Side-chain replacements in a nanobody designed against TonB

The target was the TonB protein of Pseudoalteromonas, possibly a single domain of it, with the sequence: MRTISTVIAIWALVGCSSSNNVEHDNNVIDLTNSNIPTEQYWQVSRSMIPIYPFKAAKKGVSGCVEFELVISSEGRVSEFQIIKSVPNEVFDLAARKALRKYEWKPASNNQSRHSIRTTFKLDFSVEPFKPVLECI

The starting binder was a nanobody of 118 residues: QVQLQESGGGLVQAGGSLRLSCAGSGRTSSIYGMAWFRQAPGKEREFVSSIGMKTGATVYRDSVKGRFTIARDNAANAVYLQMNSLKPEDTAVYYCAAKVSQNGQYYWGQGTQVTVSS

Predicted structure:
């Protein structure tokens, strides 16, 4: 009976190897700290124009949402988070809805379909055109 | 996909004029808007002027209104910045930017130096 507790202690030591349980993350090539563009691995094959939020359109507000995201081996977004939102929260919902409809195809030198972590920005502009410095 | 080349920079005395040009090449059919920015040594890059390529609507930084005029040439996929009544504080590297499609990314030129001597 109490010798089964040794199995639990082994489990606790095996729990220290939980870093090995993140092998799936090790299969994701992380581009966020490099100068390597997303297009070297995945190229947009289907895009979606975000629906412009009504209040922002009425007030002539432009801005952007930048994501950190994972492009899966299937050319779809599997994980994402907003890392920049200009103005704060104004475009977030519209950007998330549009992002979910994006599709990528593998670049010519990524026919093995390696998954990547990268950044991706959706920009919102209304007339008259003026670049938003924070979105550059 | 889009390449931008600035020209027309140089050295000019205060009160003088220069005309900058920026021409786009490559896949330029969907350019939504074009803009000029500038960066002086030790300062952040700042907006100067922009123009919508379909609408022609213009925007200017307050400090250049009445002195600078932006114009487009859609056939050439180009913009021009006429700079009159130049001041020493206008000294900077001037950069052209183009935005491809309404929600697309920016493309940048390499810049052209403008130096206004007092």
């Amino acid at each position: 009976m109490r010798t089964i507790s040794t199995v639990i202690a082994i489990w606790a030591l095996v729990g220290c190897s939980s870093s090995n349980n993140v092998e799936h993350d090790n299969n994701v090539i992380d581009l966020t700290n490099s100068n390597i563009p997303t297009e070297q691995y995945w190229q947009v094959s289907r895009s979606m124009i975000p629906i412009y939020p009504f209040k922002a359109a009425k007030k002539g507000v432009s801005g952007c949402v930048e994501f950190e995201l994972v492009i899966s081996s299937e050319g779809r977004v599997s994980e994402f988070q907003i890392i920049k939102s200009v103005p704060n929260e104004v475009f977030d919902l519209a950007a998330r809805k549009a992002l979910r409809k994006y599709e990528w195809k593998p670049a010519s030198n990524n026919q093995s379909r390696h998954s990547i972590r990268t950044t991706f920005k959706l920009d919102f502009s209304v007339e008259p055109f003026k670049p938003v410095l924070e979105c550059i | 996909q889009v390449q931008l080349q600035e020209s027309g920079g140089g050295l000019v005395q205060a009160g003088g004029s220069l005309r900058l040009s920026c021409a786009g090449s490559g896949r330029t059919s969907s350019i939504y808007g074009m803009a000029w920015f500038r960066q002086a040594p030790g300062k952040e890059r700042e907006f100067v002027s922009s123009i919508g390529m379909k609408t022609g609507a213009t925007v200017y930084r307050d400090s250049v209104k009445g002195r600078f005029t932006i114009a487009r040439d859609n056939a050439a996929n180009a913009v021009y910045l006429q700079m009159n009544s130049l001041k020493p504080e206008d000294t900077a590297v001037y950069y052209c930017a183009a935005k491809v499609s309404q929600n697309g990314q920016y493309y940048w030129g390499q810049g052209t130096q403008v130096t206004v001597s007092s």

Both chains are numbered sequentially, without an antibody numbering scheme. All structures and binding effects described here were computed, and however plausible they appear, none was measured.

The site comprised a target strand from F120 to F124, the loop continuing from S125 to P131, the terminal I136, and a neighbouring loop bearing I49, P50 and Y52. In the starting model, the binder's Y32, S50, K99 and Y106 surrounded target F129, while its framework residues F37, F47 and W108 lay along target K130, P131 and I136. Binder Y32 and T55 formed hydrogen bonds with target E127. Each round modified the running best, initially the starting design, and was compared with it.

The first round introduced G33S, for which much weaker binding to the target was computed. Binder G33, in CDR1, had only grazed target F129. The variant yielded no reliable model of the complex, so its contacts could not be read. Glycine has no side chain and adopts backbone angles that are difficult for other residues, so serine may have crowded the aromatic ring or strained the loop.

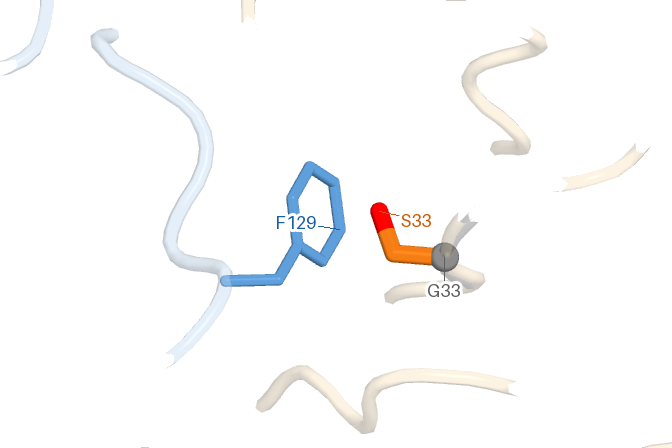
G33S near target F129, with the variant laid onto the earlier design's pose, the old residue in gray, the new side chain in orange and the target in blue. These views use one predicted model apiece and draw its polar contacts as dashes; the text goes by what most predictions agree on, which may be fewer bonds.

Introduced together in round 2, S50N/V59L gave a predicted affinity that was severely compromised. In CDR2, S50 had rested against target F129 and hydrogen-bonded to its backbone, while V59 had lain against target P128 and K130. The variant could not be placed on the target with confidence. Both replacements added bulk beside the same loop, but their effects could not be separated.

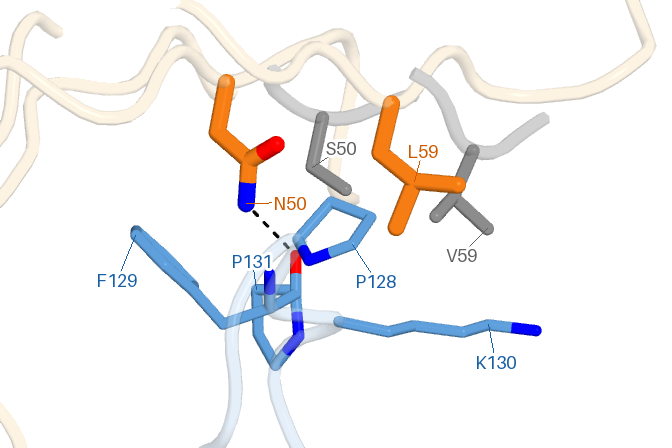
S50N/V59L beside target P128, F129, K130 and P131.

By the model's reckoning, the G33A variant of round 3 was a weaker binder than the running best. The penalty was smaller than for serine, though again no dependable complex emerged to show what became of the light contact with target F129. Since even a methyl group was unfavourable, the difficulty probably lay in having any side chain here. The starting design remained the running best.

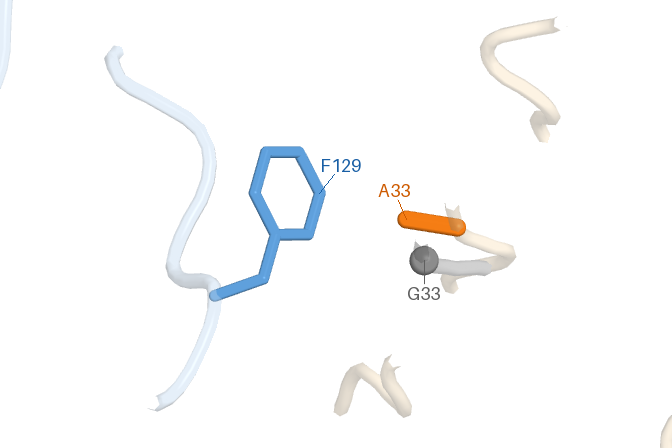
G33A beside target F129.

In the N103A variant of round 4, the modelled bond with the target was much stronger than in the running best. In CDR3, N103 had touched target P50, whereas alanine reached both P50 and F124. A methyl group plausibly suited these nonpolar rings better than an amide, which is costly to bury without hydrogen-bond partners. Nearby, binder S101 met target I49, Q102 met target Y52, and K99 gained a hydrogen bond to the backbone of target D123. Although binder Y32, A35 and F37 lost contact with target S125, P131 and L133, respectively, the pattern suggested a better-seated CDR3. N103A was carried forward.

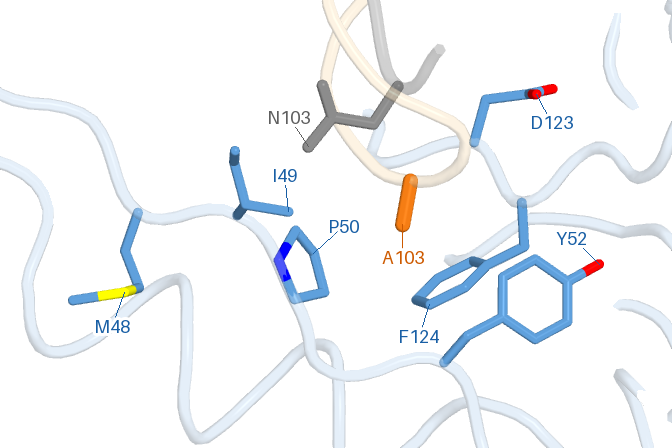
N103A among target M48, I49, P50, Y52, D123 and F124.

In round 5, the Q102R variant's affinity was estimated to be close to that of the running best. Arginine, like glutamine, lay against target Y52 and kept a main-chain hydrogen bond with target S125. Such a bond does not require a particular side chain, and either long residue can rest on an aromatic ring, which may explain the indifference. Q102 was retained.

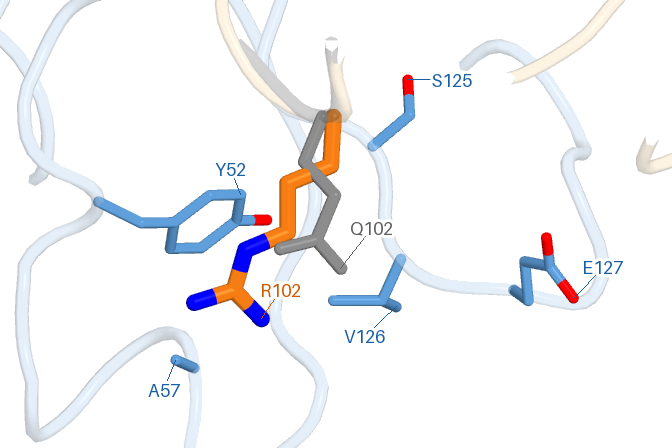
Q102R with target Y52, A57, S125, V126 and E127.

Round 6 tested S50E, and the prediction was a loss in affinity. Glutamate still touched target F129 but lacked serine's hydrogen bond to its backbone. Binder F37 also left target P131, and V59 slid from target P128 and K130 towards F129 and P131. A longer, charged side chain apparently could not occupy the place of the short hydroxyl without disturbing its neighbours.

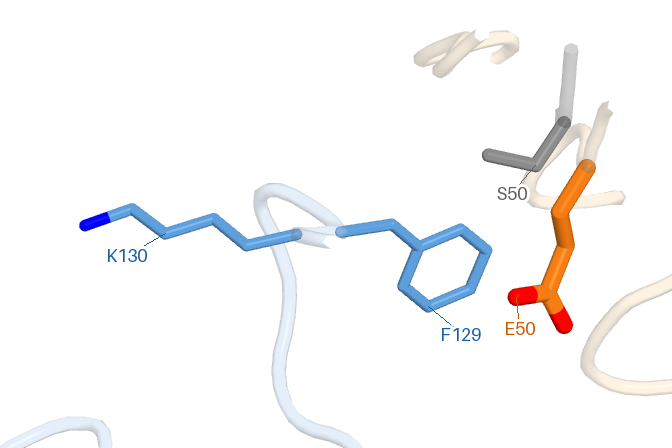
S50E beside target F129 and K130.

For G104F, in round 7, the computation gave much weaker binding. Binder G104 had formed a main-chain hydrogen bond with target D123 in the strand. Phenylalanine lost this bond and lay against target S47 instead, while binder Q105 lost its hydrogen bond to target Y102. Gains elsewhere, including contacts of binder Y106 and W108 with target I136, did not compensate. The ring probably prevented CDR3 from approaching the strand closely.

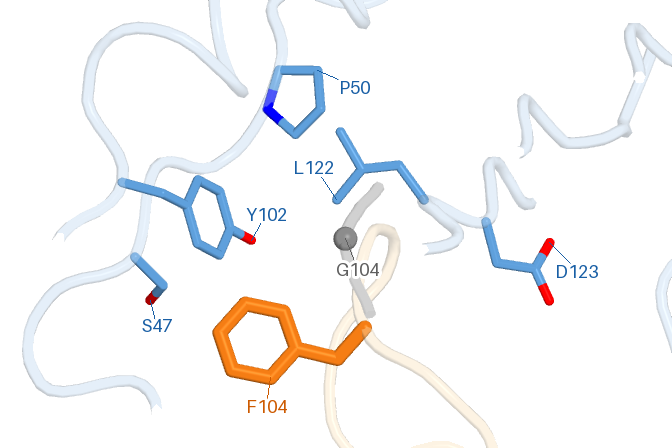
G104F with target S47, P50, Y102, L122 and D123.

Introduced in round 8, S50L left the predicted affinity compromised. Leucine contacted target F129 and P131 but had no hydroxyl to bond with the F129 backbone. Binder F37 and F47 both lost target P131, and the distant framework residues Q39, G42 and K43 formed hydrogen bonds with target N35, suggesting that the binder had shifted. A nonpolar side chain was thus no substitute for serine, despite the nonpolar rings around it.

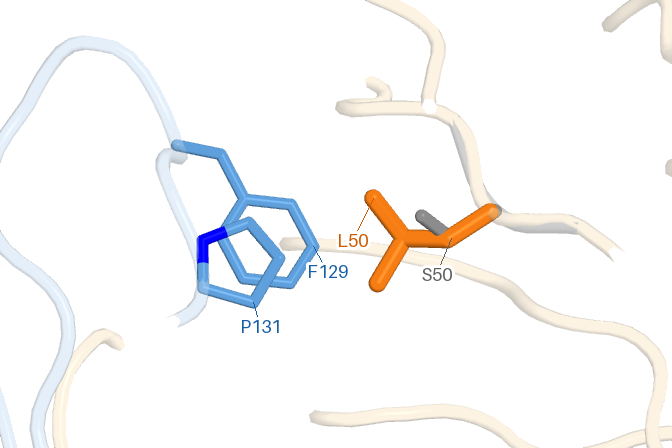
S50L beside target F129 and P131, with the old binder laid onto the new pose.

In round 9, the model made the G104V/Q105W variant a much weaker binder than the running best. Previously, G104 had bonded to the backbone of target D123, and Q105 had touched target F120 and hydrogen-bonded to target Y102. No trustworthy arrangement was found for the variant. A branched residue at 104 may have obstructed the approach to the strand, but the tryptophan could also have been responsible.

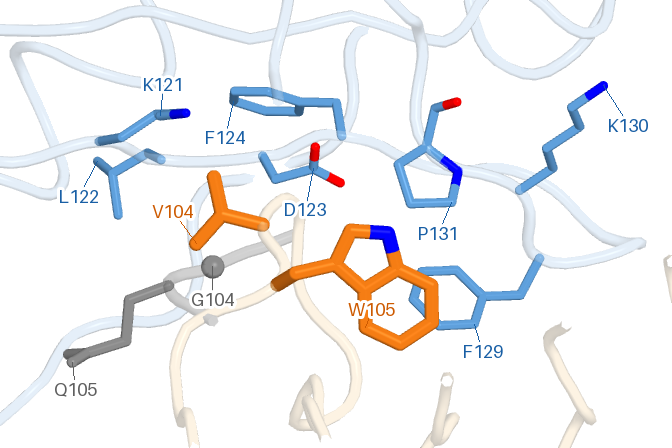
G104V/Q105W with target K121 to F124 and F129 to P131, the variant being laid onto the earlier design's pose.

In the S50Q variant of round 10, the bond with the target was predicted to be much weaker than in the running best. Glutamine stayed against target F129 without reproducing the backbone hydrogen bond, and binder F37 and F47 lost their hold on target P131. Since glutamine is neutral and able to donate hydrogen bonds, the position seemed to require serine's short reach as well as its polarity. The contacts did not explain why glutamine fared worse than glutamate or leucine.

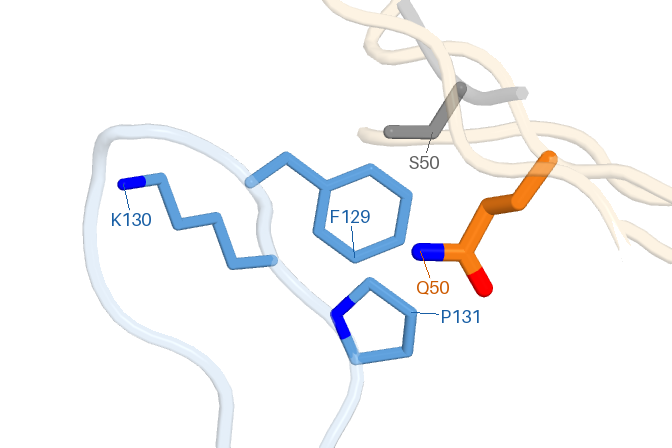
S50Q beside target F129, K130 and P131.

Round 11 combined A57T/K99L, and the variant's affinity was estimated to be higher than that of the running best. Binder position 57, in CDR2, brushed target E127 and P128 both before and after. In CDR3, K99 had touched target F129 and formed a salt bridge and a backbone hydrogen bond with target D123, whereas leucine kept only the F129 contact. Binder Y32 and A35 regained target S125 and P131, and Q102 added a hydrogen bond to the S125 backbone, although Q105 lost its bond to target Y102. Leucine may have suited the aromatic ring while avoiding the cost of stripping water from a charge, but neither replacement was tested alone. Both were carried forward alongside N103A.

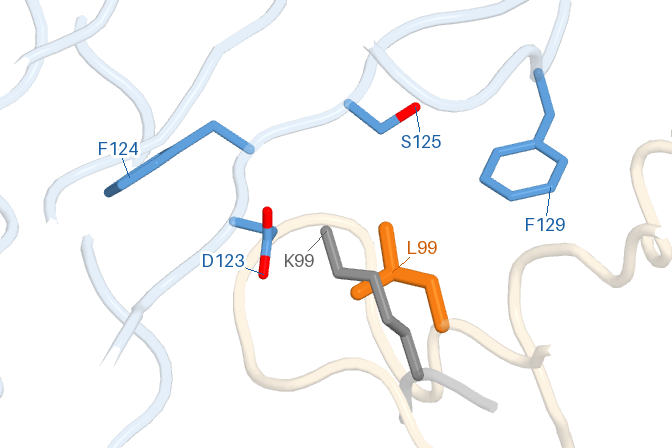
K99L with target D123, F124, S125 and F129.

Variant G104S, assessed in round 12, showed a predicted loss in affinity. Serine preserved the main-chain hydrogen bond with target D123, but binder Y32 lost its hydrogen bond to the backbone of target S125. Keeping the bond to the strand was therefore insufficient. Even a small side chain may have perturbed the loop, and the milder penalty relative to phenylalanine was consistent with a shortage of space.

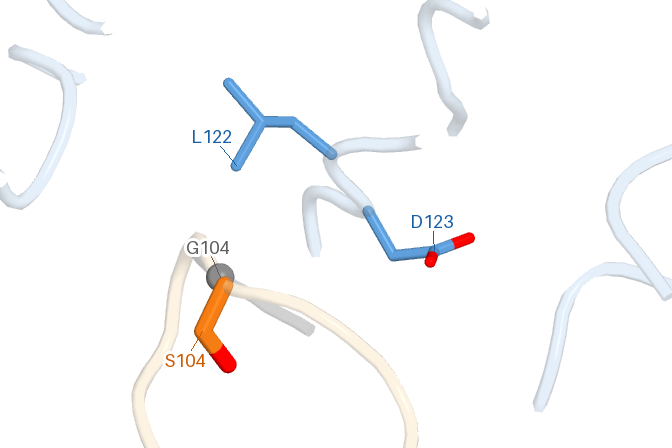
G104S beside target L122 and D123.

The computed result for G33M/G104R, in round 13, was much weaker binding. Long side chains replaced both the glycine skirting target F129 and the glycine bonded to target D123, and no credible complex was obtained. The loss could not be apportioned, although it agreed with the single replacements at each position.

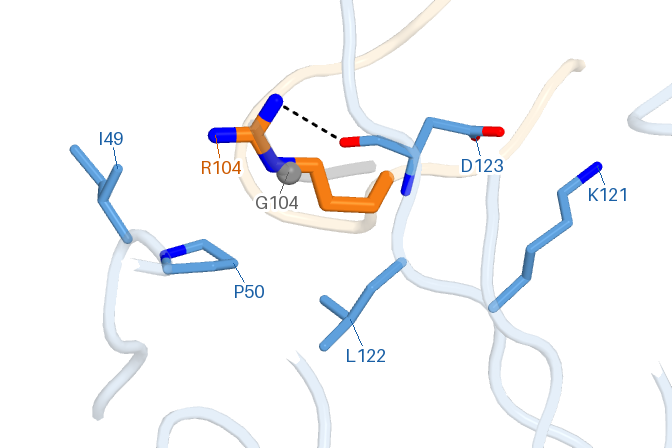
G104R with target I49, P50, K121, L122 and D123.

Introduced in round 14, now alongside A57T/K99L/N103A, Q102R left the predicted affinity essentially conserved. Arginine kept the contact with target Y52 and the main-chain bond with target S125, but lacked glutamine's additional hydrogen bond to the S125 backbone. That bond apparently contributed little, or its loss was offset. The running best was unchanged.

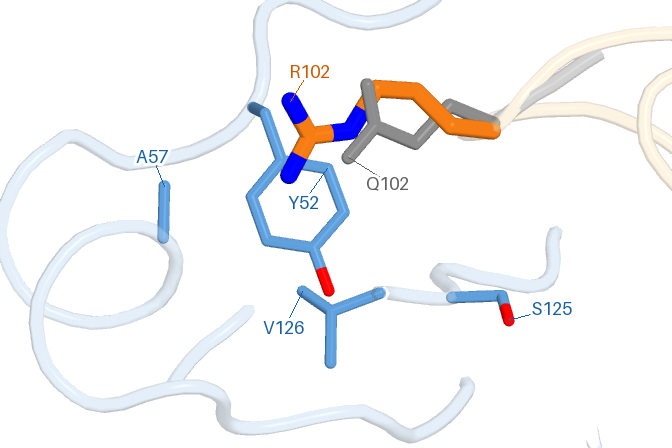
Q102R with target Y52, A57, S125 and V126.

By the model's reckoning, the Y106L variant of round 15 was a stronger binder than the running best. In CDR3, Y106 had pressed against target D123, F129, P131 and I136, whereas leucine made only light contact with target K121, D123, P131 and I136. Binder V59 moved from target K130 to P128, and F47 lost target P131. These sparser contacts did not explain the gain, although the smaller residue may have relieved crowding. Y106L was carried forward.

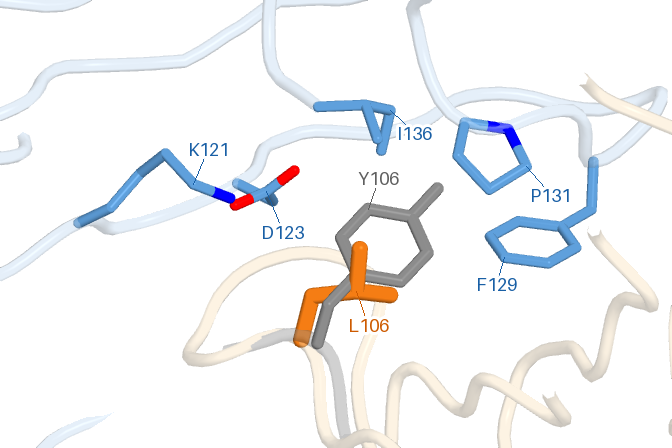
Y106L among target K121, D123, F129, P131 and I136.

In round 16, Q102R was added to the design carrying L106, and the modelled bond with the target was about as strong as in the running best. The contact with target Y52 and the main-chain bond with target S125 persisted, while glutamine's extra hydrogen bond was again lost. The two residues appeared interchangeable in each background, and Q102 was kept.

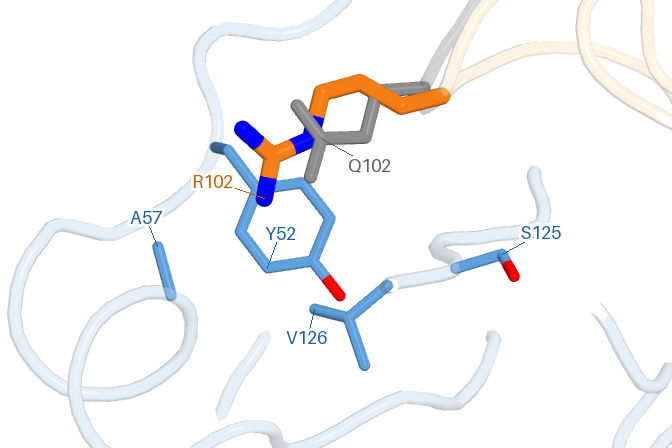
Q102R beside target Y52, A57, S125 and V126.

The best design overall carried A57T/K99L/N103A/Y106L. It had a confidently modelled interface and was predicted to bind much more strongly than the starting design. Its sequence was: QVQLQESGGGLVQAGGSLRLSCAGSGRTSSIYGMAWFRQAPGKEREFVSSIGMKTGTTVYRDSVKGRFTIARDNAANAVYLQMNSLKPEDTAVYYCAALVSQAGQLYWGQGTQVTVSS

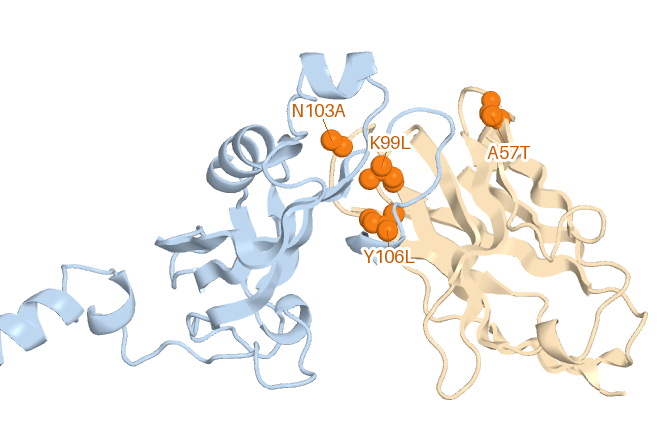
The whole final complex, with the target in pale blue, the binder in pale orange and the side chains that differ from the start as orange spheres.

Taken together, the predictions favoured a binder that approached the target's strand and loop closely, with small residues at the tightest points. They favoured glycine at binder position 33, beside target F129, and at 104, against the backbone of target D123, together with serine at 50 to hydrogen-bond to the F129 backbone. At 103 they preferred a small nonpolar side chain against target P50 and F124. Leucine was preferred to tyrosine at 106, and leucine at 99, against target F129, was favoured in combination with T57, so the salt bridge to target D123 appeared dispensable. Position 102 accepted glutamine or arginine against target Y52. Binder Y32 and T55, along target S125 to F129, and F37, F47 and W108, along target K130, P131 and I136, completed the interface but were never varied. The changes most consistently disfavoured were adding a side chain at 33 or 104 and enlarging the one at 50, whether with a charged, polar or nonpolar group.